Researcher: The target is a Uma2 family endonuclease from Acetobacteraceae.

Target sequence: MSAALALAPPLTLEEFLAWEPRQDCQYEWDGVQPVAMVGGTYAHAELANRVYDALRAALRGTPCSVIRTDLRVMTAENSRVRYPDLVVTWSPIHPADRTMPAPVFILEVLSETTGATDRGTKRREYAALPSLARYVMLAQDAPIAVVCDRAGSFEERQEHAALELPEFGLTLPLTDLYEGLLPG

Starting binder sequence: MLKELAKKDNLTDEEVVEILRKVFQLAAKSDESAVGDEIMTILAEKYYKDPKKFRSLVIEGWKKYKASQ

Co-folded model of the target and the binder:
């Protein structure tokens, strides 16, 4: 890919899908433009890692796949591309796949740069995924899980004691999950 | 045909388990993961109010697939 082509942003989803693999980092596609994904804090990465470790342990011996960030989640009727911090599916995944099939659970760790509009937009996009049962947003600066589940029509509900993941038979006390990660 | 079966109303647990077993078999033998993905999405949407039951049906389908290897 020439340097001149790398400077021209894609104008369509189709152009984005061909363009993104040639870049130095991952980009989301918000329906109109690519949005670069930037690195997070240690707390961001470690919170996601801790949930990942717990899910992998709980799902050992099952066909369930738990994936961090590297597979595309197609949203808004396959018109947008997202990379949430963690995605889970019961569906088989082919080793060459670049897209997460049938997401059942999505987790994101909120960053200080996440705006209210972006948060609401992503919640609606994920809620429209027919396979999705639960979407969780973890705060970085307090032991708070914001939970949206399909049974509650994906309305936000704050949890302060534990993250409950009944789809996987798992309960994570937030004091354990946030140990050593909160300032002060 | 598997997709059409998955779309039926009033599937029994045994019918769901058999559909799931076939999804795992299909995924193991071909590049037809897209069809399995659609079927899994249909079933996940049907069972969102009872995630524990869905998990048990998926695990049973997986176990029956493995036993048939």
């Amino acid at each position: 890919m020439s340097a001149a082509l790398a400077l021209a942003p894609p104008l369509t989803l189709e152009e984005f899908l061909a363009w993104e693999p040639r870049q130095d980092c991952q980009y989301e596609w918000d329906g109109v433009q690519p949005v670069a994904m930037v690195g997070g804090t240690y707390a961001h990465a470690e919170l996601a890692n801790r949930v990942y470790d717990a899910l992998r342990a709980a799902l050992r011996g099952t066909p369930c796949s738990v994936i961090r960030t590297d597979l595309r989640v197609m949203t808004a009727e396959n018109s947008r591309v997202r990379y949430p911090d963690l995605v889970v599916t019961w569906s088989p995944i082919h080793p060459a796949d670049r897209t997460m099939p049938a997401p059942v659970f999505i987790l994101e760790v909120l960053s200080e740069t996440t705006g209210a509009t972006d948060r609401g937009t992503k919640r609606r996009e994920y809620a429209a995924l027919p396979s999705l049962a639960r979407y969780v947003m973890l705060a970085q600066d307090a032991p708070i899980a914001v939970v949206c589940d399909r049974a509650g029509s994906f309305e936000e509900r704050q949890e302060h004691a534990a993250l409950e993941l009944p789809e996987f038979g798992l309960t994570l006390p937030l004091t354990d999950l946030y140990e050593g990660l909160l300032p002060g | 045909m598997l997709k059409e079966l998955a779309k039926k109303d009033n599937l029994t647990d045994e019918e769901v388990v058999e559909i799931l077993r076939k999804v795992f078999q299909l995924a193991a033998k071909s590049d037809e993961s897209a069809v399995g993905d659609e079927i899994m999405t249909i079933l996940a949407e049907k069972y969102y109010k009872d995630p524990k039951k869905f998990r048990s049906l998926v695990i049973e389908g997986w176990k029956k697939y493995k036993a048939s290897q």

Modeller: All structures and binding effects here are computed, not measured, and could be mistaken.

Researcher: In the first trial, what happens to binding when the binder carries Tyr48 to Glu?

Modeller: It probably deteriorates sharply. Tyr48, in a binder loop, rests against the target's Arg150 and Ala151. Glutamate might seem a natural partner for arginine, but no reliable complex is predicted with it. I infer that the ring's broad surface matters more than an opposite charge.

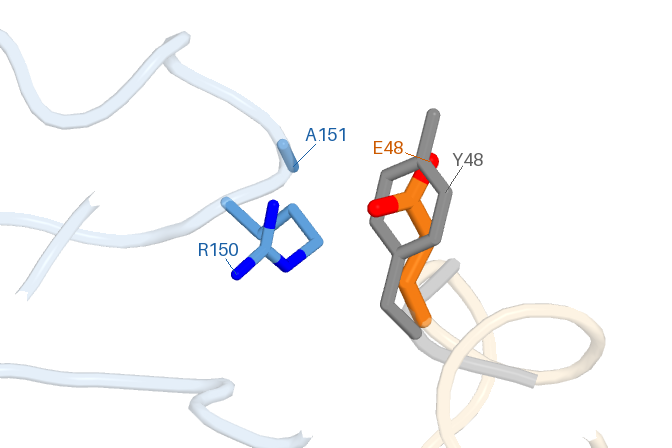
Tyr48 to Glu beside Arg150 and Ala151, with the old side chain gray, the new one orange and target residues blue. In every panel, a dashed line is a polar contact in that particular model; some don't hold up in repeat predictions, and the text doesn't count them.

Researcher: Tyr48 to Phe together with Ser56 to Lys: good idea or bad idea?

Modeller: Good idea; predicted affinity rises, and both substitutions enter the parent sequence, the best design so far. Phe48 keeps the ring without the hydroxyl. It still meets the target's Arg150, but trades Ala151 for Ser131, Leu132 and Ala133. Position 56, in helix 4, makes no lasting contact as either residue. Elsewhere, the binder's Lys52 and Arg55 gain contacts while Met40 and Ala44 lose some. A better-seated ring is a plausible explanation, but the two substitutions aren't tested separately.

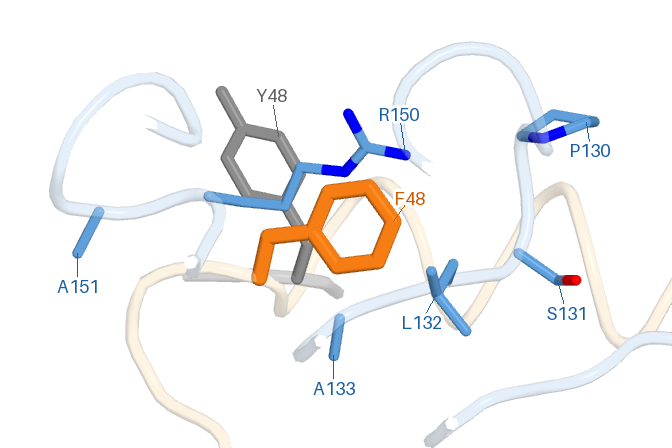
Tyr48 to Phe, with target residues Pro130 to Ala133, Arg150 and Ala151.

Researcher: Does binding get worse or better with Arg55 to Lys?

Modeller: Much worse, most likely. From helix 4, Arg55 lies against the target's Trp90, Glu167, Phe168 and Gly169. Lysine preserves the charge, yet the binder finds no dependable placement. Arginine's longer reach and flat guanidinium group may be what fits here.

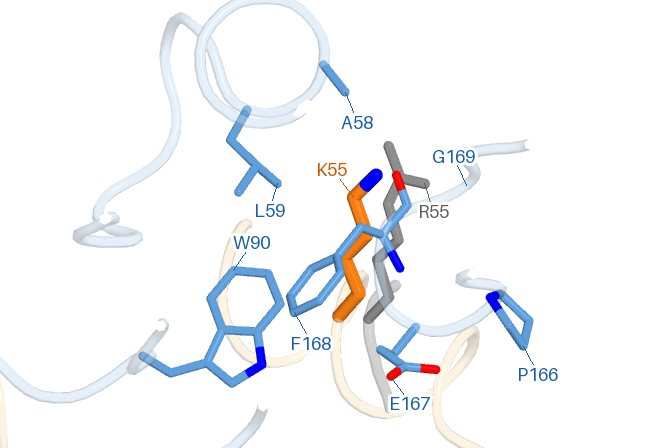
Arg55 to Lys, near the target's Trp90 and Pro166 to Gly169.

Researcher: What happens with Arg55 to Tyr?

Modeller: Binding probably falls steeply, with no convincing bound arrangement. Tyrosine offers a flat face to the target's Trp90 and Phe168, but it is stiffer and uncharged. Taken with lysine, this suggests that neither charge nor flatness alone replaces arginine.

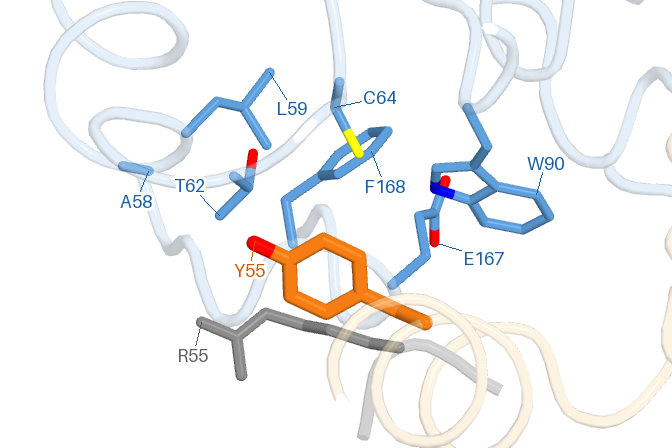
Arg55 to Tyr, near the target's Thr62, Trp90, Glu167 and Phe168.

Researcher: Is Thr41 to Leu a good idea?

Modeller: Bad idea; predicted binding drops a long way. Thr41, in helix 3, sits against the target's Pro130 and Ser131, and with leucine the complex becomes uncertain. The spot may be too tight for a larger, wholly nonpolar side chain.

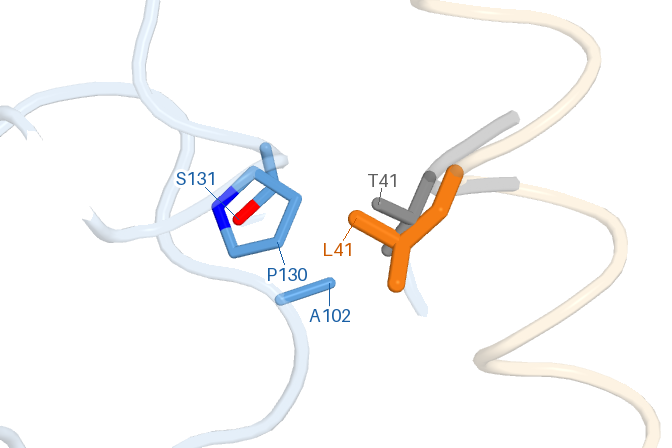
Thr41 to Leu, with the target's Ala102, Pro130 and Ser131.

Researcher: Worse or better with Ser33 to Val?

Modeller: Far worse, in the prediction. Ser33 lies in a binder loop and only grazes the target's His94, yet valine leaves no trustworthy binding mode. So faint a contact doesn't explain that. Perhaps the loop needs a small or polar residue.

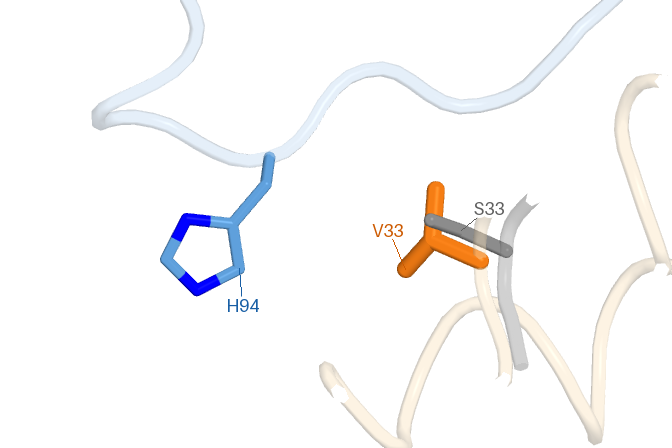
Ser33 to Val, beside the target's His94.

Researcher: What happens when the binder carries both Met40 to Gln and Pro51 to Gly?

Modeller: Binding probably weakens greatly, and the binder no longer docks convincingly. Met40, in helix 3, leans on the target's Trp90, while Pro51, in helix 4, meets its Pro166 and Glu167. Glutamine makes a greasy contact polar, and glycine replaces a rigid ring with flexible backbone. Either or both could be responsible.

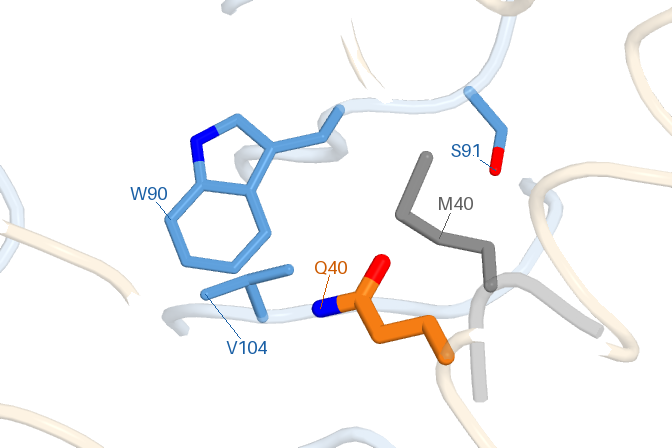
Met40 to Gln, with the target's Trp90, Ser91 and Val104.

Researcher: Lys52 to Arg: good or bad?

Modeller: Neither, really. Predicted binding holds steady, and the parent sequence keeps lysine. Both side chains reach from helix 4 to the target's Pro166, so either long, positive residue seems to serve.

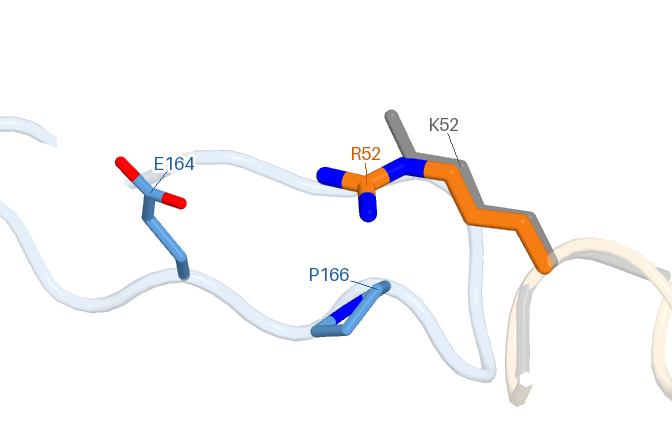
Lys52 to Arg, with the target's Glu164 and Pro166.

Researcher: Does Asp37 to Glu make binding worse or better?

Modeller: Better, most likely, and it is carried forward. In helix 3, Asp37 hydrogen-bonds to the target's Ser91. Glutamate instead lies against Pro101 and Ala102 and hydrogen-bonds to the Ala102 backbone, presumably because it reaches one carbon further. The binder's Val23, Met40 and Ile59 also pick up contacts along the target's Trp90 to Pro92, although Ala27 loses a backbone hydrogen bond to His94 and Arg55 leaves Gly169.

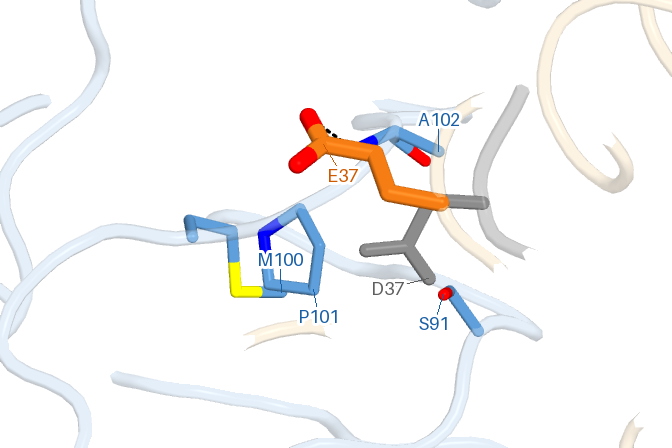
Asp37 to Glu, with the target's Ser91, Met100, Pro101 and Ala102.

Researcher: What does Glu45 to Gln do to binding?

Modeller: Binding probably improves, so glutamine joins the parent sequence. Glu45, also in helix 3, only brushes the target's Pro130. Gln45 settles against it and hydrogen-bonds to its backbone. The chemistry fits: an amide can donate a hydrogen bond to a backbone carbonyl, whereas a charged carboxylate cannot.

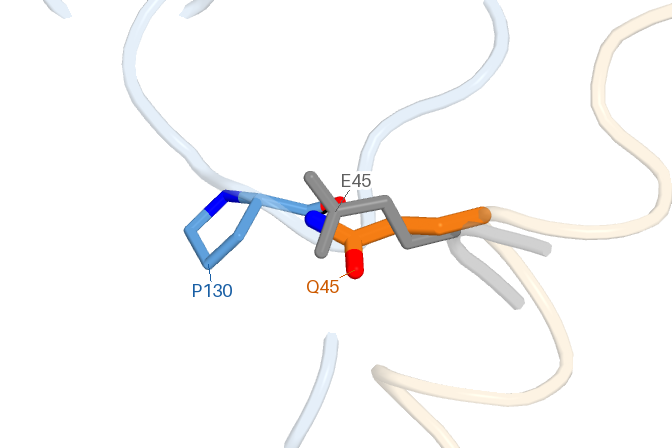
Glu45 to Gln, beside the target's Pro130.

Researcher: Good idea or bad idea, Phe48 to Thr?

Modeller: Bad idea; expected affinity plunges. Phe48 spans the target's Ser131, Leu132, Ala133 and Arg150, and threonine yields no well-defined complex. Its short, branched side chain probably can't cover that patch.

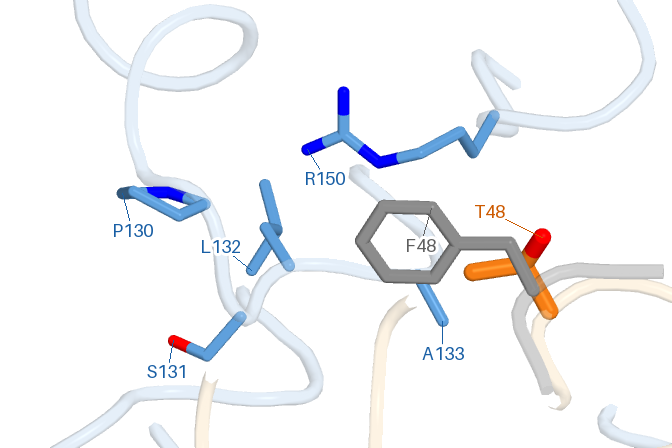
Phe48 to Thr, with target residues Pro130 to Ala133 and Arg150.

Researcher: Is binding worse or better with Phe24 to Leu?

Modeller: Worse, most likely. Phe24, in helix 2, contacts both Pro63 and Pro92 of the target. Leucine loses Pro63 and only skims Pro92. Aromatic faces pair well with proline rings, and a smaller hydrophobic side chain apparently can't bridge these two.

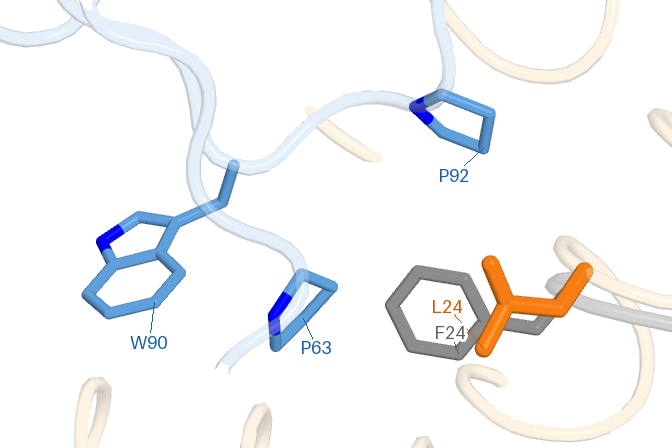
Phe24 to Leu, with the target's Pro63, Trp90 and Pro92.

Researcher: What happens when the binder has Phe48 to Ser?

Modeller: Binding probably deteriorates badly. Serine has little surface to offer the target's Ser131 to Ala133 and Arg150, and no credible docking emerges. With glutamate and threonine faring likewise, the position appears to need a large ring.

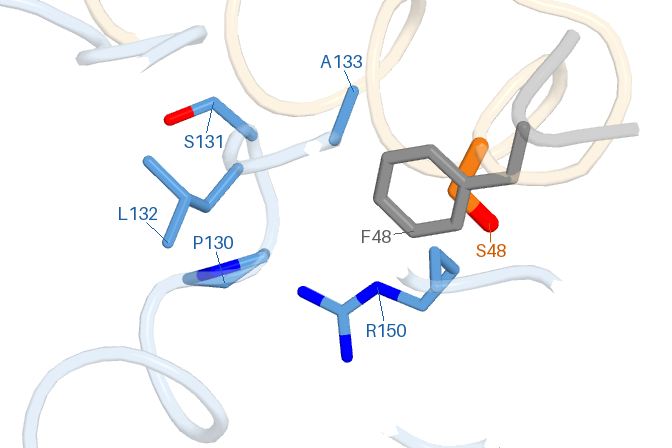
Phe48 to Ser, with target residues Pro130 to Ala133 and Arg150.

Researcher: And Glu37 to Asp, good or bad?

Modeller: Bad; predicted binding drops. Aspartate regains the hydrogen bond to the target's Ser91 and still touches Pro101, but gives up Ala102 and its backbone hydrogen bond. This reversal supports the idea that glutamate's extra length is useful.

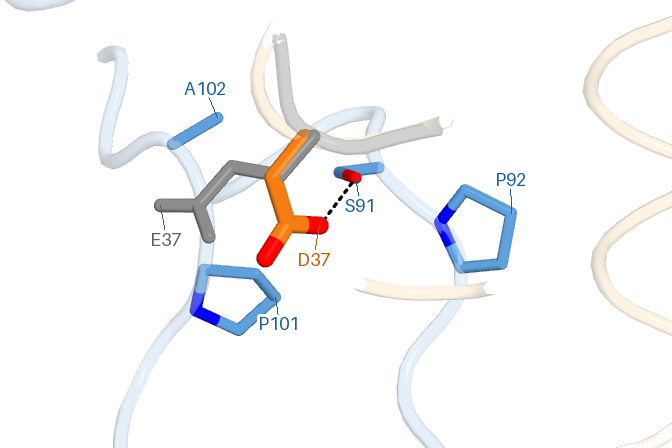
Glu37 to Asp, with the target's Ser91, Pro92, Pro101 and Ala102.

Researcher: Worse or better with Val58 to Pro?

Modeller: Most likely neither, and valine stays. Proline often disrupts helices, but here in helix 4 it is modelled against the target's Trp90, just as valine is. The binder's Phe54 gains contact with Val104 and Arg55 with Gly169, while Lys52 loses Pro166. A compact, nonpolar side chain may be enough.

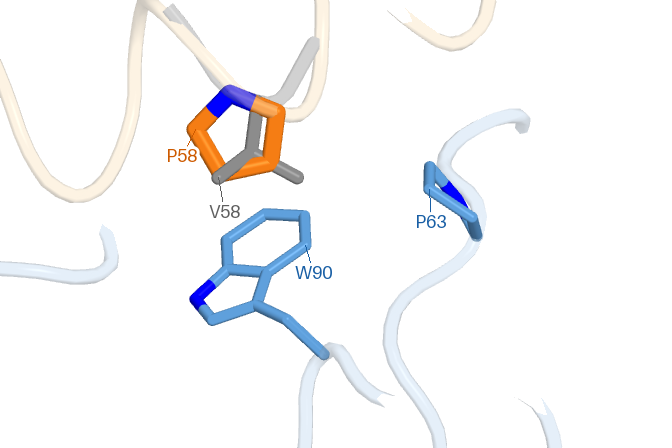
Val58 to Pro, with the target's Pro63 and Trp90.

Researcher: What happens with Val58 to Lys?

Modeller: Binding probably suffers heavily, and the binder's placement becomes unreliable. Where valine and proline both sit against the target's Trp90, lysine would likely force a long, charged side chain into a snug, nonpolar space.

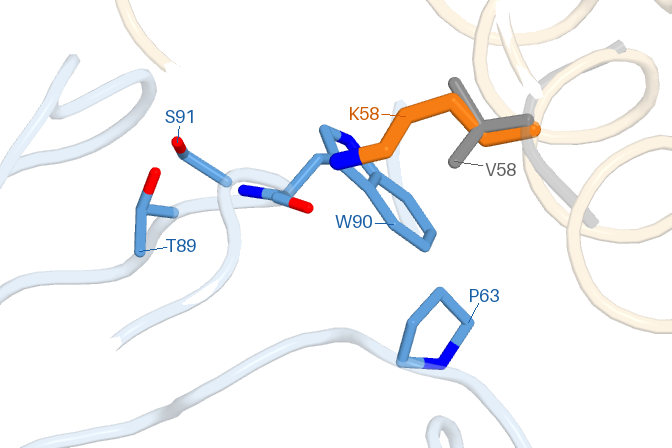
Val58 to Lys, laid onto the earlier design's pose, with the target's Pro63, Thr89, Trp90 and Ser91.

Researcher: Glu37 to Met: good idea or bad idea?

Modeller: Bad idea; predicted binding falls substantially. Methionine lacks the carboxylate that hydrogen-bonds to the target's Ala102 backbone. The binder is modelled in a different pose, with Met37 against Trp90, Val104, Ala133, Glu167 and Phe168. Losing the polar anchor may let it shift toward a greasier patch, and those new contacts don't appear to compensate.

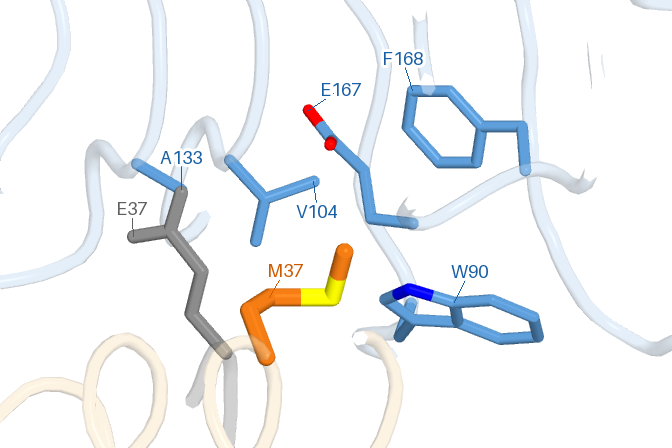
Glu37 to Met, with the old binder laid onto the new pose, and the target's Trp90, Val104, Ala133, Glu167 and Phe168.

Researcher: Which design is best overall?

Modeller: The one carrying Asp37 to Glu, Glu45 to Gln, Tyr48 to Phe and Ser56 to Lys. It is predicted to bind far better than the starting design, with a confidently modelled interface.

Final binder sequence: MLKELAKKDNLTDEEVVEILRKVFQLAAKSDESAVGEEIMTILAQKYFKDPKKFRKLVIEGWKKYKASQ

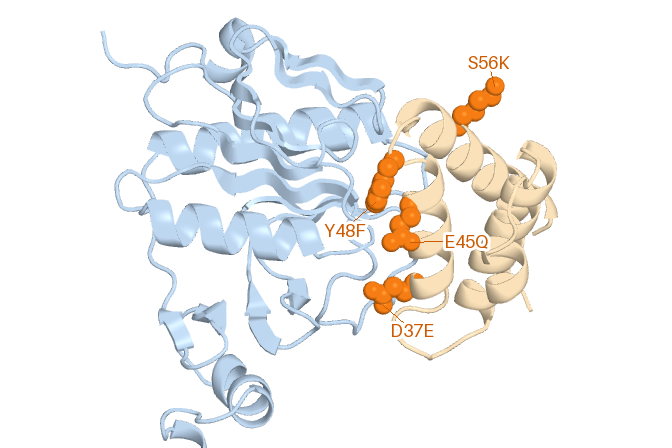
The final complex, with the target pale blue, the binder pale orange and side chains that differ from the start as orange spheres.

Researcher: What does this target want from a binder?

Modeller: The predictions favor nonpolar cover for the target's Trp90, supplied by the binder's Met40, Phe54, Val58 and Ile59, with Arg55 alongside reaching Glu167 and Phe168. They favor aromatic rings at binder position 24, between the target's Pro63 and Pro92, and at 48, across Ser131 to Ala133 and Arg150. They also favor polar side chains that reach the target's backbone: Glu37 to Ala102 and Gln45 to Pro130.

Small polar residues seem to suit binder positions 33 and 41, and in the final model Ser33 hydrogen-bonds to the target's Asp97. Position 52 accepts lysine or arginine, and 58 accepts valine or proline. The predictions argue against shrinking either ring, replacing Arg55 even with lysine, shortening Glu37 or making it nonpolar, putting lysine at 58, or changing Met40 to Gln and Pro51 to Gly together.